The starting design was a 79-residue helical minibinder modelled against a bacterial cytochrome c (mono- and diheme variants), lying across a loop-rich face of it. All structures and binding changes here came from computation, not experiment.

Target: MSRRCLIVLAGVLATSASTAQVPSPLDPATVEAGRAIYGENCVACHGERGQGAENWRQPDENGNLPPPPHDASGHAWRHPDAVLYHMVLDGWRDPFNKMEDLTMPPFEGVLEPREIRAVLIYVKTLWTPEQRAAQAEESRDRPFPDEAHTPVGHGRP

Starting design: MSIEELEKLSDEELERLVKYVEENKEELKEKYIKMSKNLKMAEKVEKEIKEKFKEIKVPYSEELLKAIFSFLGLDRGGF

The predicted pose of the binder on its target:
């Protein structure tokens, strides 16, 4: 690999070494609700601890990737709240897969908006403080949609 | 990751590609997400990206696009 390619592309990736503010604490009631939802809807694929499949970076014969980790070892923390919300709501497919198959099923009609938010709040408990802070910064302009918030003791801070 | 496709680019082509990526980092992240929704959207977004490659006079390849997303921290696998 030539130094020119590495140096030039390294400039693009020299980003987001964030000194982000400590994010607000997660609401314990929402975390507990999310934990229950995770146990019923996510664990079968993503594991009891959110560790994902063992070879999650290895596509199968059809180009489908196994379930990734939701914990600190994966890449969920790299996405802002709005993006994570829609990955759960609409499902997800590998952008380069030439088939219609979704590798993450949609939860529209299975989980209510507030339940999608709750499970994602629970997932945040699986991240490092640094990952939490970086993800919170990315979420500032891309929050959970309004319909995902509930006023019943789980309202917005 | 296909470093080989990057090495096929002239110095001028590589410089234009890096400038494009730096100037459009957030848009490219959004395109990645759109490509993950369904096949029709992925094809539409890929067509848009091909047109941008044509505008900056860099030959398009799927491997170059994969490399761009990888450098932006957007691994395959999703959520």
């Amino acid at each position: 690999m030539s130094r020119r390619c590495l140096i030039v592309l390294a400039g693009v990736l020299a980003t987001s070494a964030s000194t982000a503010q400590v994010p607000s604490p997660l609401d314990p009631a929402t975390v507990e609700a999310g934990r229950a939802i995770y146990g019923e809807n996510c664990v079968a694929c993503h594991g009891e601890r959110g560790q994902g499949a063992e070879n999650w970076r290895q596509p199968d014969e059809n180009g489908n990737l196994p379930p990734p980790p939701h914990d600190a070892s994966g890449h969920a923390w790299r996405h802002p709240d709005a993006v994570l919300y829609h990955m759960v709501l609409d499902g997800w497919r590998d952008p380069f897969n030439k088939m219609e198959d979704l590798t993450m099923p949609p939860f529209e009609g299975v989980l209510e908006p507030r339940e999608i938010r709750a499970v994602l709040i629970y997932v945040k408990t699986l991240w490092t403080p640094e990952q939490r802070a970086a993800q919170a910064e990315e979420s500032r302009d891309r929050p959970f949609p309004d319909e995902a918030h509930t006023p019943v003791g789980h309202g917005r801070p | 990751m296909s470093i080989e496709e990057l090495e096929k680019l002239s110095d001028e082509e590589l410089e234009r590609l890096v400038k494009y990526v730096e100037e459009n980092k957030e848009e490219l992240k959004e395109k990645y997400i759109k490509m993950s929704k369904n096949l029709k959207m992925a094809e539409k977004v890929e067509k848009e990206i091909k047109e941008k490659f044509k505008e900056i006079k860099v030959p398009y390849s799927e491997e170059l696009l994969k490399a761009i997303f990888s450098f932006l921290g957007l691994d395959r696998g999703g959520f």

The binder's second helix ran alongside target Trp92, Arg93 and Pro95, while its fourth surrounded target Phe96. Its tail placed Phe79 in a largely hydrophobic pocket, and its N-terminal region met the target's own N-terminus.

## Round 1: Leu6Glu

Leu6, in the binder's first helix, only grazed target Cys5. Glutamate was predicted to be tolerated, with no gain, and was not kept. It found no steady partner, and nearby contacts with target Arg4 disappeared, suggesting that this region contributed little.

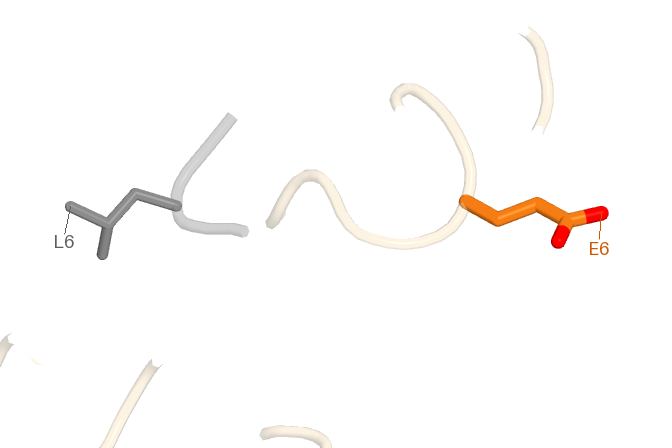
Leu6Glu, with the old binder overlaid on the new pose and no target residue near enough to draw; close-ups show old side chains gray, new ones orange and target residues blue. Only one of the repeated predictions is pictured each time, with dashes for its possible hydrogen bonds; the description keeps to bonds found in a majority of the models.

## Round 2: Ser36Gly

Ser36, in the second helix, packed against target Trp92 and made a backbone-to-backbone hydrogen bond with target Arg93. The glycine variant was predicted to bind more tightly and became the best design so far. The hydrogen bond survived, and binder Met35 reached target Phe96. Removing the side chain probably let the helix settle more comfortably against this loop.

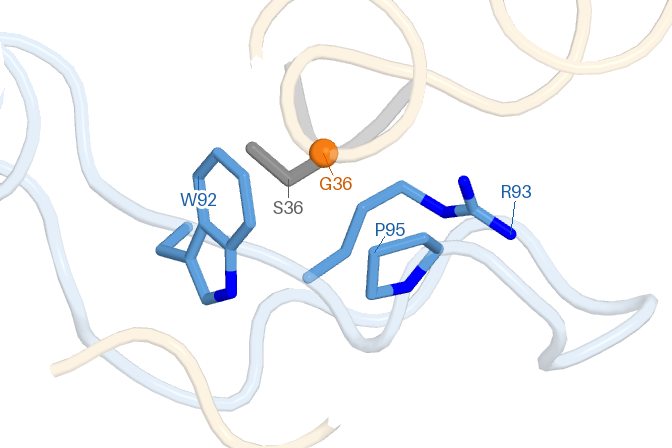
Ser36Gly beside target Trp92, Arg93 and Pro95.

## Round 3: Arg76Met

In the best design so far, the tail's Arg76 rested against target Leu65. Methionine came out level in the prediction, so arginine stayed. The new side chain lay on target Phe96 instead, apparently trading one contact for another of similar worth.

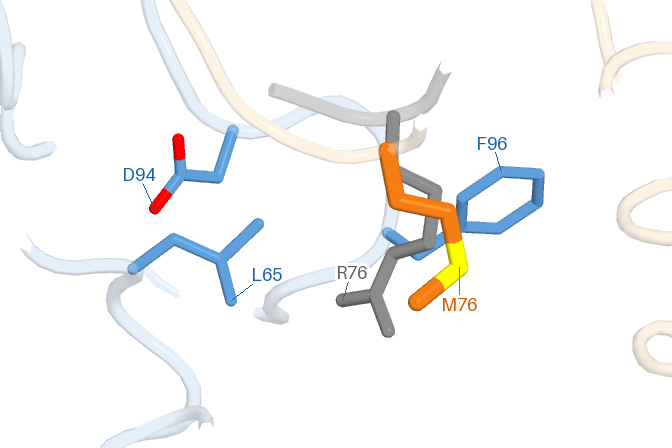
Arg76Met with target Leu65, Asp94 and Phe96.

## Round 4: Gly36Asp

Gly36 held target Arg93 through its backbone alone. Aspartate was predicted to be severely damaging, and the binder could no longer be placed reliably. A carboxylate squeezed against target Trp92 and Pro95 would plausibly both crowd the loop and be costly to strip of water.

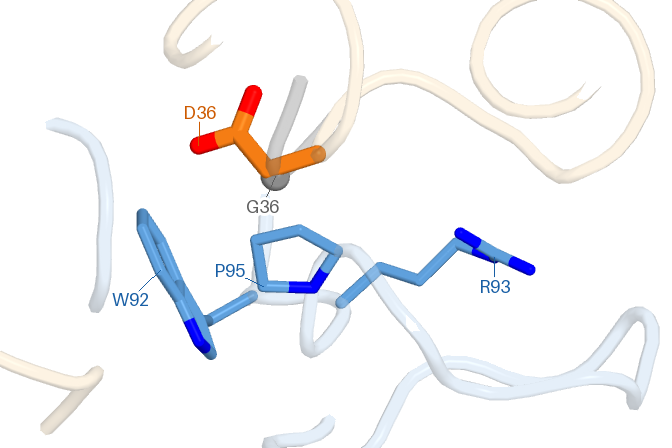
Gly36Asp near target Trp92, Arg93 and Pro95.

## Round 5: Gly36Phe

The same glycine, backbone-bonded to target Arg93, next became phenylalanine. This variant was inferior by the score. The ring contacted target Met87, Trp92 and Pro95 and the hydrogen bond persisted, but binder Tyr32 and Ile33 lost Trp92. The added bulk seemed to displace useful neighbors.

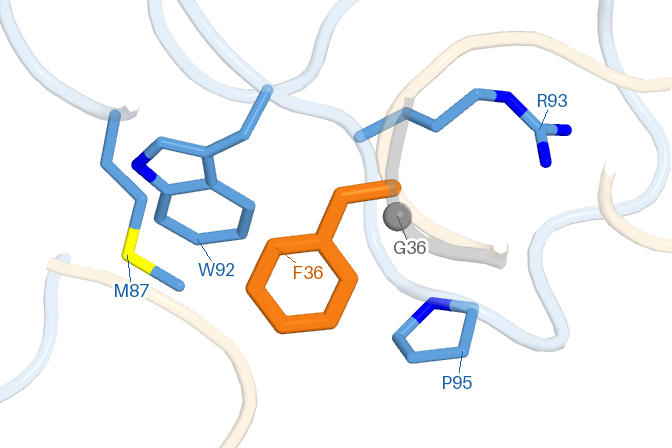
Gly36Phe with target Met87, Trp92, Arg93 and Pro95.

## Round 6: Lys29Arg, Tyr32Trp, Leu39Phe, Leu74Ile

Binder Tyr32 lay against target Trp92 and Pro95, and Leu39 against target Lys98 and Glu100. Lys29 and Leu74 merely brushed target Glu138 and His79, respectively. Together, the mutations were predicted to weaken binding. Trp32 added target His79 and Met87, but Phe39 lost Lys98, binder Ile33 lost Trp92, and Arg29 and Ile74 had no stable partners. Crowding was possible, though no single mutation could be blamed.

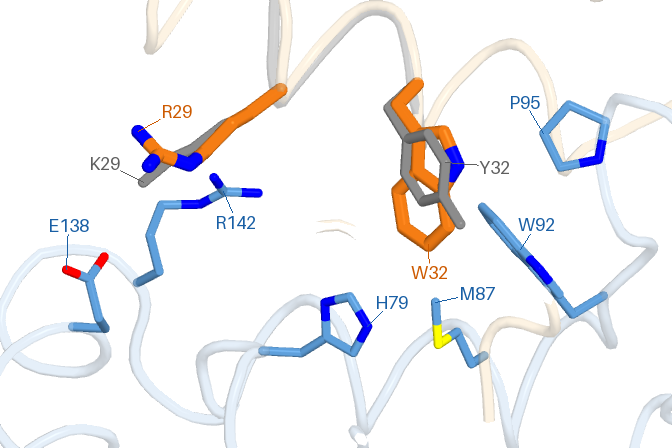
Tyr32Trp and Lys29Arg with target His79, Met87, Trp92, Pro95, Glu138 and Arg142.

## Round 7: Leu74Lys

Leu74, in the binder's tail, made only glancing contact with target His79. Lysine left predicted binding about unchanged and was not adopted. It hydrogen-bonded to His79 and the backbone of target Arg78, but such bonds may only have replaced those made with water.

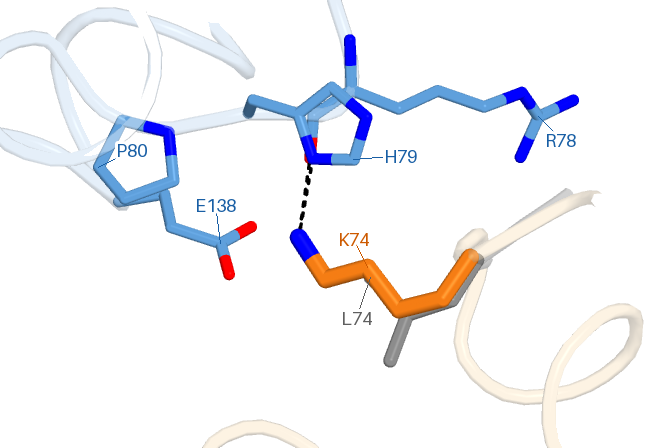
Leu74Lys near target Arg78, His79, Pro80 and Glu138.

## Round 8: Glu62Lys

Glu62, in the fourth helix, leaned on target Phe96 and formed a salt bridge with target Lys98. Reversing its charge was predicted to destabilize the complex. Lys62 scarcely reached Phe96 and the bridge was gone, so a likely attraction had been exchanged for repulsion.

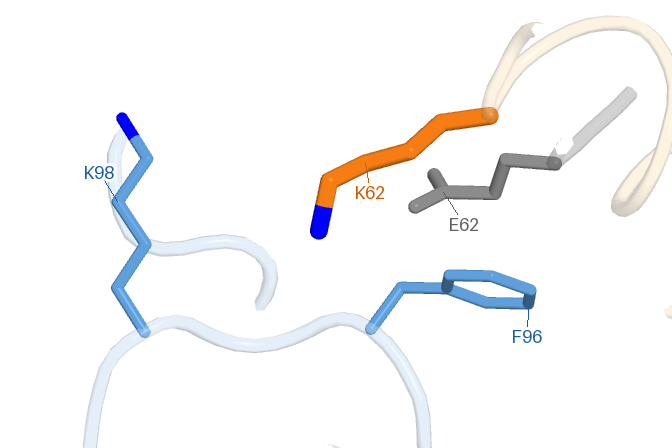
Glu62Lys with target Phe96 and Lys98.

## Round 9: Glu15Asp, Lys29Gly, Leu39Val, Glu46Arg

Binder Leu39 sat against target Lys98 and Glu100, while Glu15, Lys29 and Glu46 just skimmed target Ile7, Glu138 and Lys98, respectively. The combination came out behind in the prediction. Arg46 hydrogen-bonded to target Pro95's backbone, but Val39 kept only Glu100, and Asp15 and Gly29 made no lasting contact. Binder Met35 and Glu62 also left target Phe96. Lost packing or a glycine-loosened helix could have been responsible.

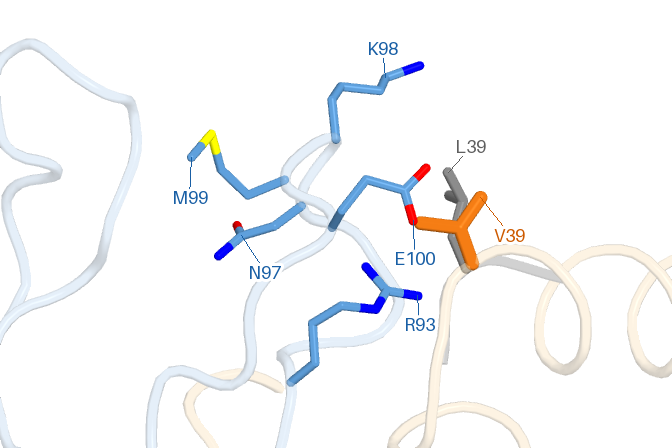
Leu39Val beside target Arg93, Lys98 and Glu100.

## Round 10: Lys29Ser, Ile33Phe, Gly36Leu, Glu62Lys

Binder Lys29 grazed target Glu138, Ile33 contacted target Val83 and Trp92, Gly36 bonded to target Arg93, and Glu62 engaged target Phe96 and Lys98. This set was far inferior by the score, and no trustworthy pose emerged. It repeated the unfavorable charge reversal and again put bulk at position 36, although the individual effects could not be separated.

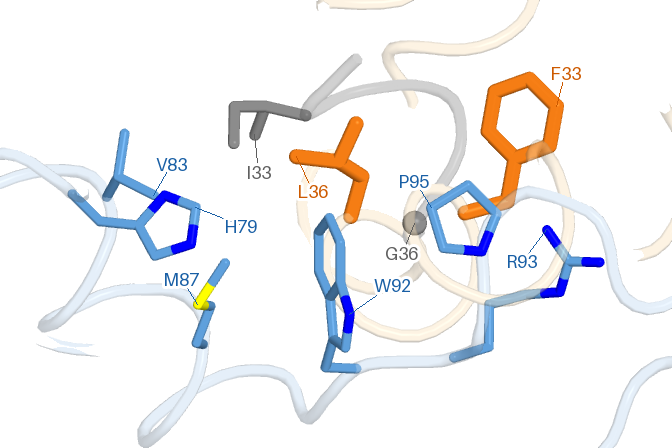
Ile33Phe and Gly36Leu, overlaid on the earlier design's pose, with target Val83, Met87, Trp92 and Arg93.

## Round 11: Gly78Leu

Gly78, near the binder's C-terminus, sat loosely beside target His75, His79, Met87 and Trp92. The leucine variant was predicted to bind more weakly. It packed onto Trp92, while binder Met35 lost target Phe96. Leucine may have been the wrong shape for this gap.

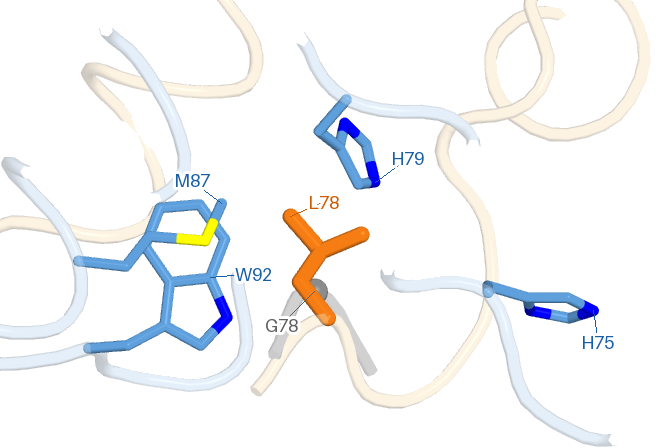
Gly78Leu among target His75, His79, Met87 and Trp92.

## Round 12: Val18Ala, Gly77Asn, Gly78Val, Phe79Ile

Binder Val18 hardly reached target Ile7, Gly77 lightly touched target Leu65, His75 and Trp92, and Gly78 remained loose in its gap. Phe79 occupied the pocket of target His70, Ala76, Leu84, Met87, Val88, Met104 and Leu120. The four mutations were predicted to be advantageous and were all carried forward.

Asn77 hydrogen-bonded to the backbones of target Trp56 and Pro66 and packed against target Trp56, Leu65 and Pro68. Val78 met target His79 and Met87, Ile79 contacted target Met87, Val88, Trp92 and Met104, and Ala18 had no steady partner. The tail seemed to have spread its grip, perhaps also stiffening without its glycines, but the credit belonged to the group.

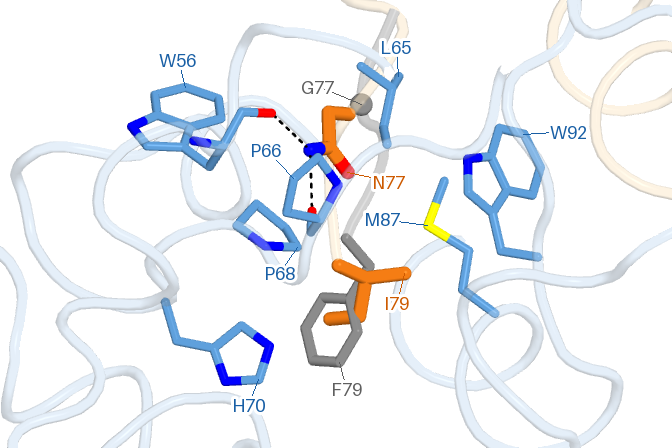
Phe79Ile and Gly77Asn with target Trp56, Leu65, Pro66, Pro68, His70, Met87 and Trp92.

## Round 13: Lys66Glu

Lys66, in the fourth helix, lay against target Phe96. Glutamate was neutral by the score, and lysine was retained. Glu66 still touched the ring, though binder Met35 and Glu62 no longer did. The sign of the charge evidently mattered little here.

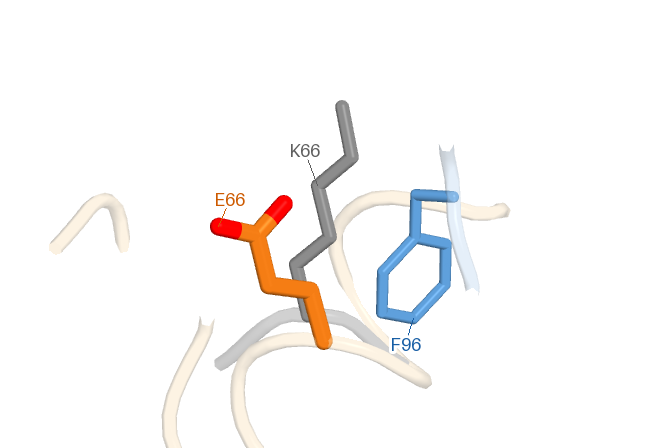
Lys66Glu beside target Phe96.

## Round 14: Ala42Pro

Ala42, in the third helix, was only just within reach of target Arg93 and Pro95. Proline was predicted to destabilize the complex greatly. It made no steady contact, and the pose shifted, costing binder Met35 its hydrogen bond to Arg93 and Leu39 its contact with target Lys98. Lacking a backbone NH, proline probably distorted the helix.

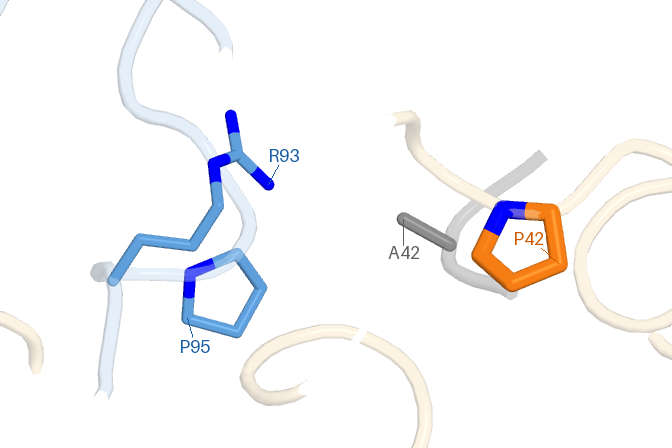
Ala42Pro near target Arg93 and Pro95.

## Round 15: Lys66Met

Binder Lys66, still resting on target Phe96, was changed to methionine. The variant came out ahead in the prediction and became the best design so far. Met66 kept the ring contact, while binder Ile33 regained target Trp92 and Ile79 reached target His70. Since lysine and glutamate had performed alike, the benefit likely came from covering the ring with an uncharged, hydrophobic side chain.

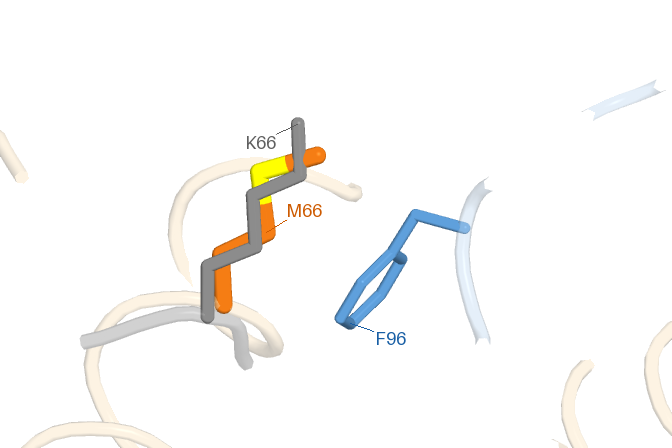
Lys66Met beside target Phe96.

## Round 16: Glu26Lys, Ile33Leu, Arg76Met, Asn77Ser

Binder Glu26 and Arg76 formed salt bridges with target Arg142 and Asp94, respectively, and Arg76 also touched target Phe96. Ile33 contacted target Val83 and Trp92, and Asn77 bonded to the backbones of target Trp56 and Pro66. With all four replaced, predicted binding was much weaker. Leu33 kept its partners, but both bridges vanished, and Ser77 touched only Trp56, without the hydrogen bonds. These polar losses offered a plausible joint explanation, though Arg76Met alone had been tolerated with the earlier tail.

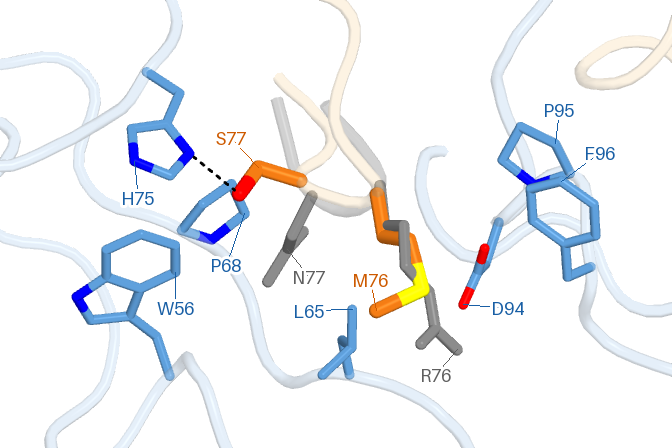
Asn77Ser and Arg76Met with target Trp56, Leu65, Pro68, Asp94 and Phe96.

## Round 17: Ile33Met

Ile33, in the second helix, nestled against target Val83 and Trp92. Methionine was predicted to be highly damaging. It kept both partners and added target Met87, so the contacts did not explain the drop. Isoleucine's compact, branched shape may simply have fitted better.

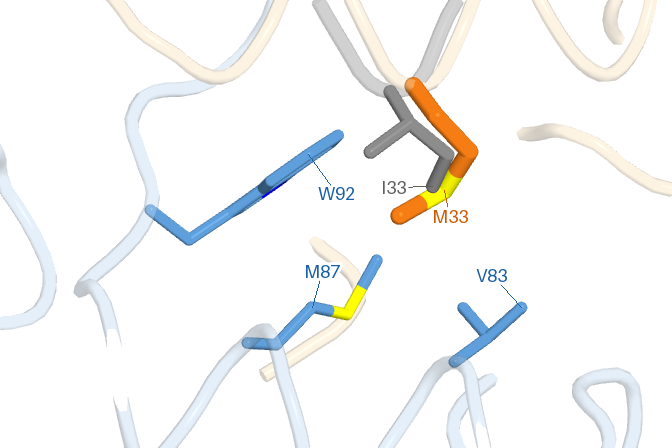
Ile33Met with target Val83, Met87 and Trp92.

## The final design

The overall best was the round 15 design, carrying Val18Ala, Ser36Gly, Lys66Met, Gly77Asn, Gly78Val and Phe79Ile. It was predicted to bind far more tightly than the start, with a confidently modelled interface.

Final design: MSIEELEKLSDEELERLAKYVEENKEELKEKYIKMGKNLKMAEKVEKEIKEKFKEIKVPYSEELLMAIFSFLGLDRNVI

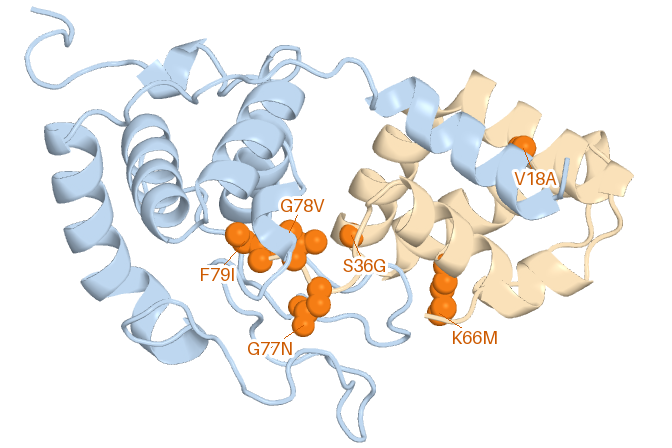
The whole final complex, with the target pale blue, the binder pale orange and side chains that differ from the start as orange spheres.

The predictions favored a close fit to the target's Trp92–Phe96 loop. Binder Tyr32 and Ile33 covered Trp92, while Met35 and Gly36 hydrogen-bonded to Arg93 through their backbones, with position 36 doing best without a side chain. Target Phe96 suited a hydrophobic surround of binder Leu65, Met66 and Phe69, flanked by an acidic Glu62 for target Lys98.

In the tail, the favored combination was a hydrogen-bonding Asn77 followed by branched, hydrophobic Val78 and Ile79 around target Met87. Binder Glu26, Asp75 and Arg76 complemented target Arg142, Arg78 and Asp94, though their individual worth was not established.

The predictions argued against bulk or negative charge at binder position 36, methionine at 33, proline at 42, lysine at 62 and leucine at 78. Extra contacts alone were a poor guide, since several variants gained them and still fell behind.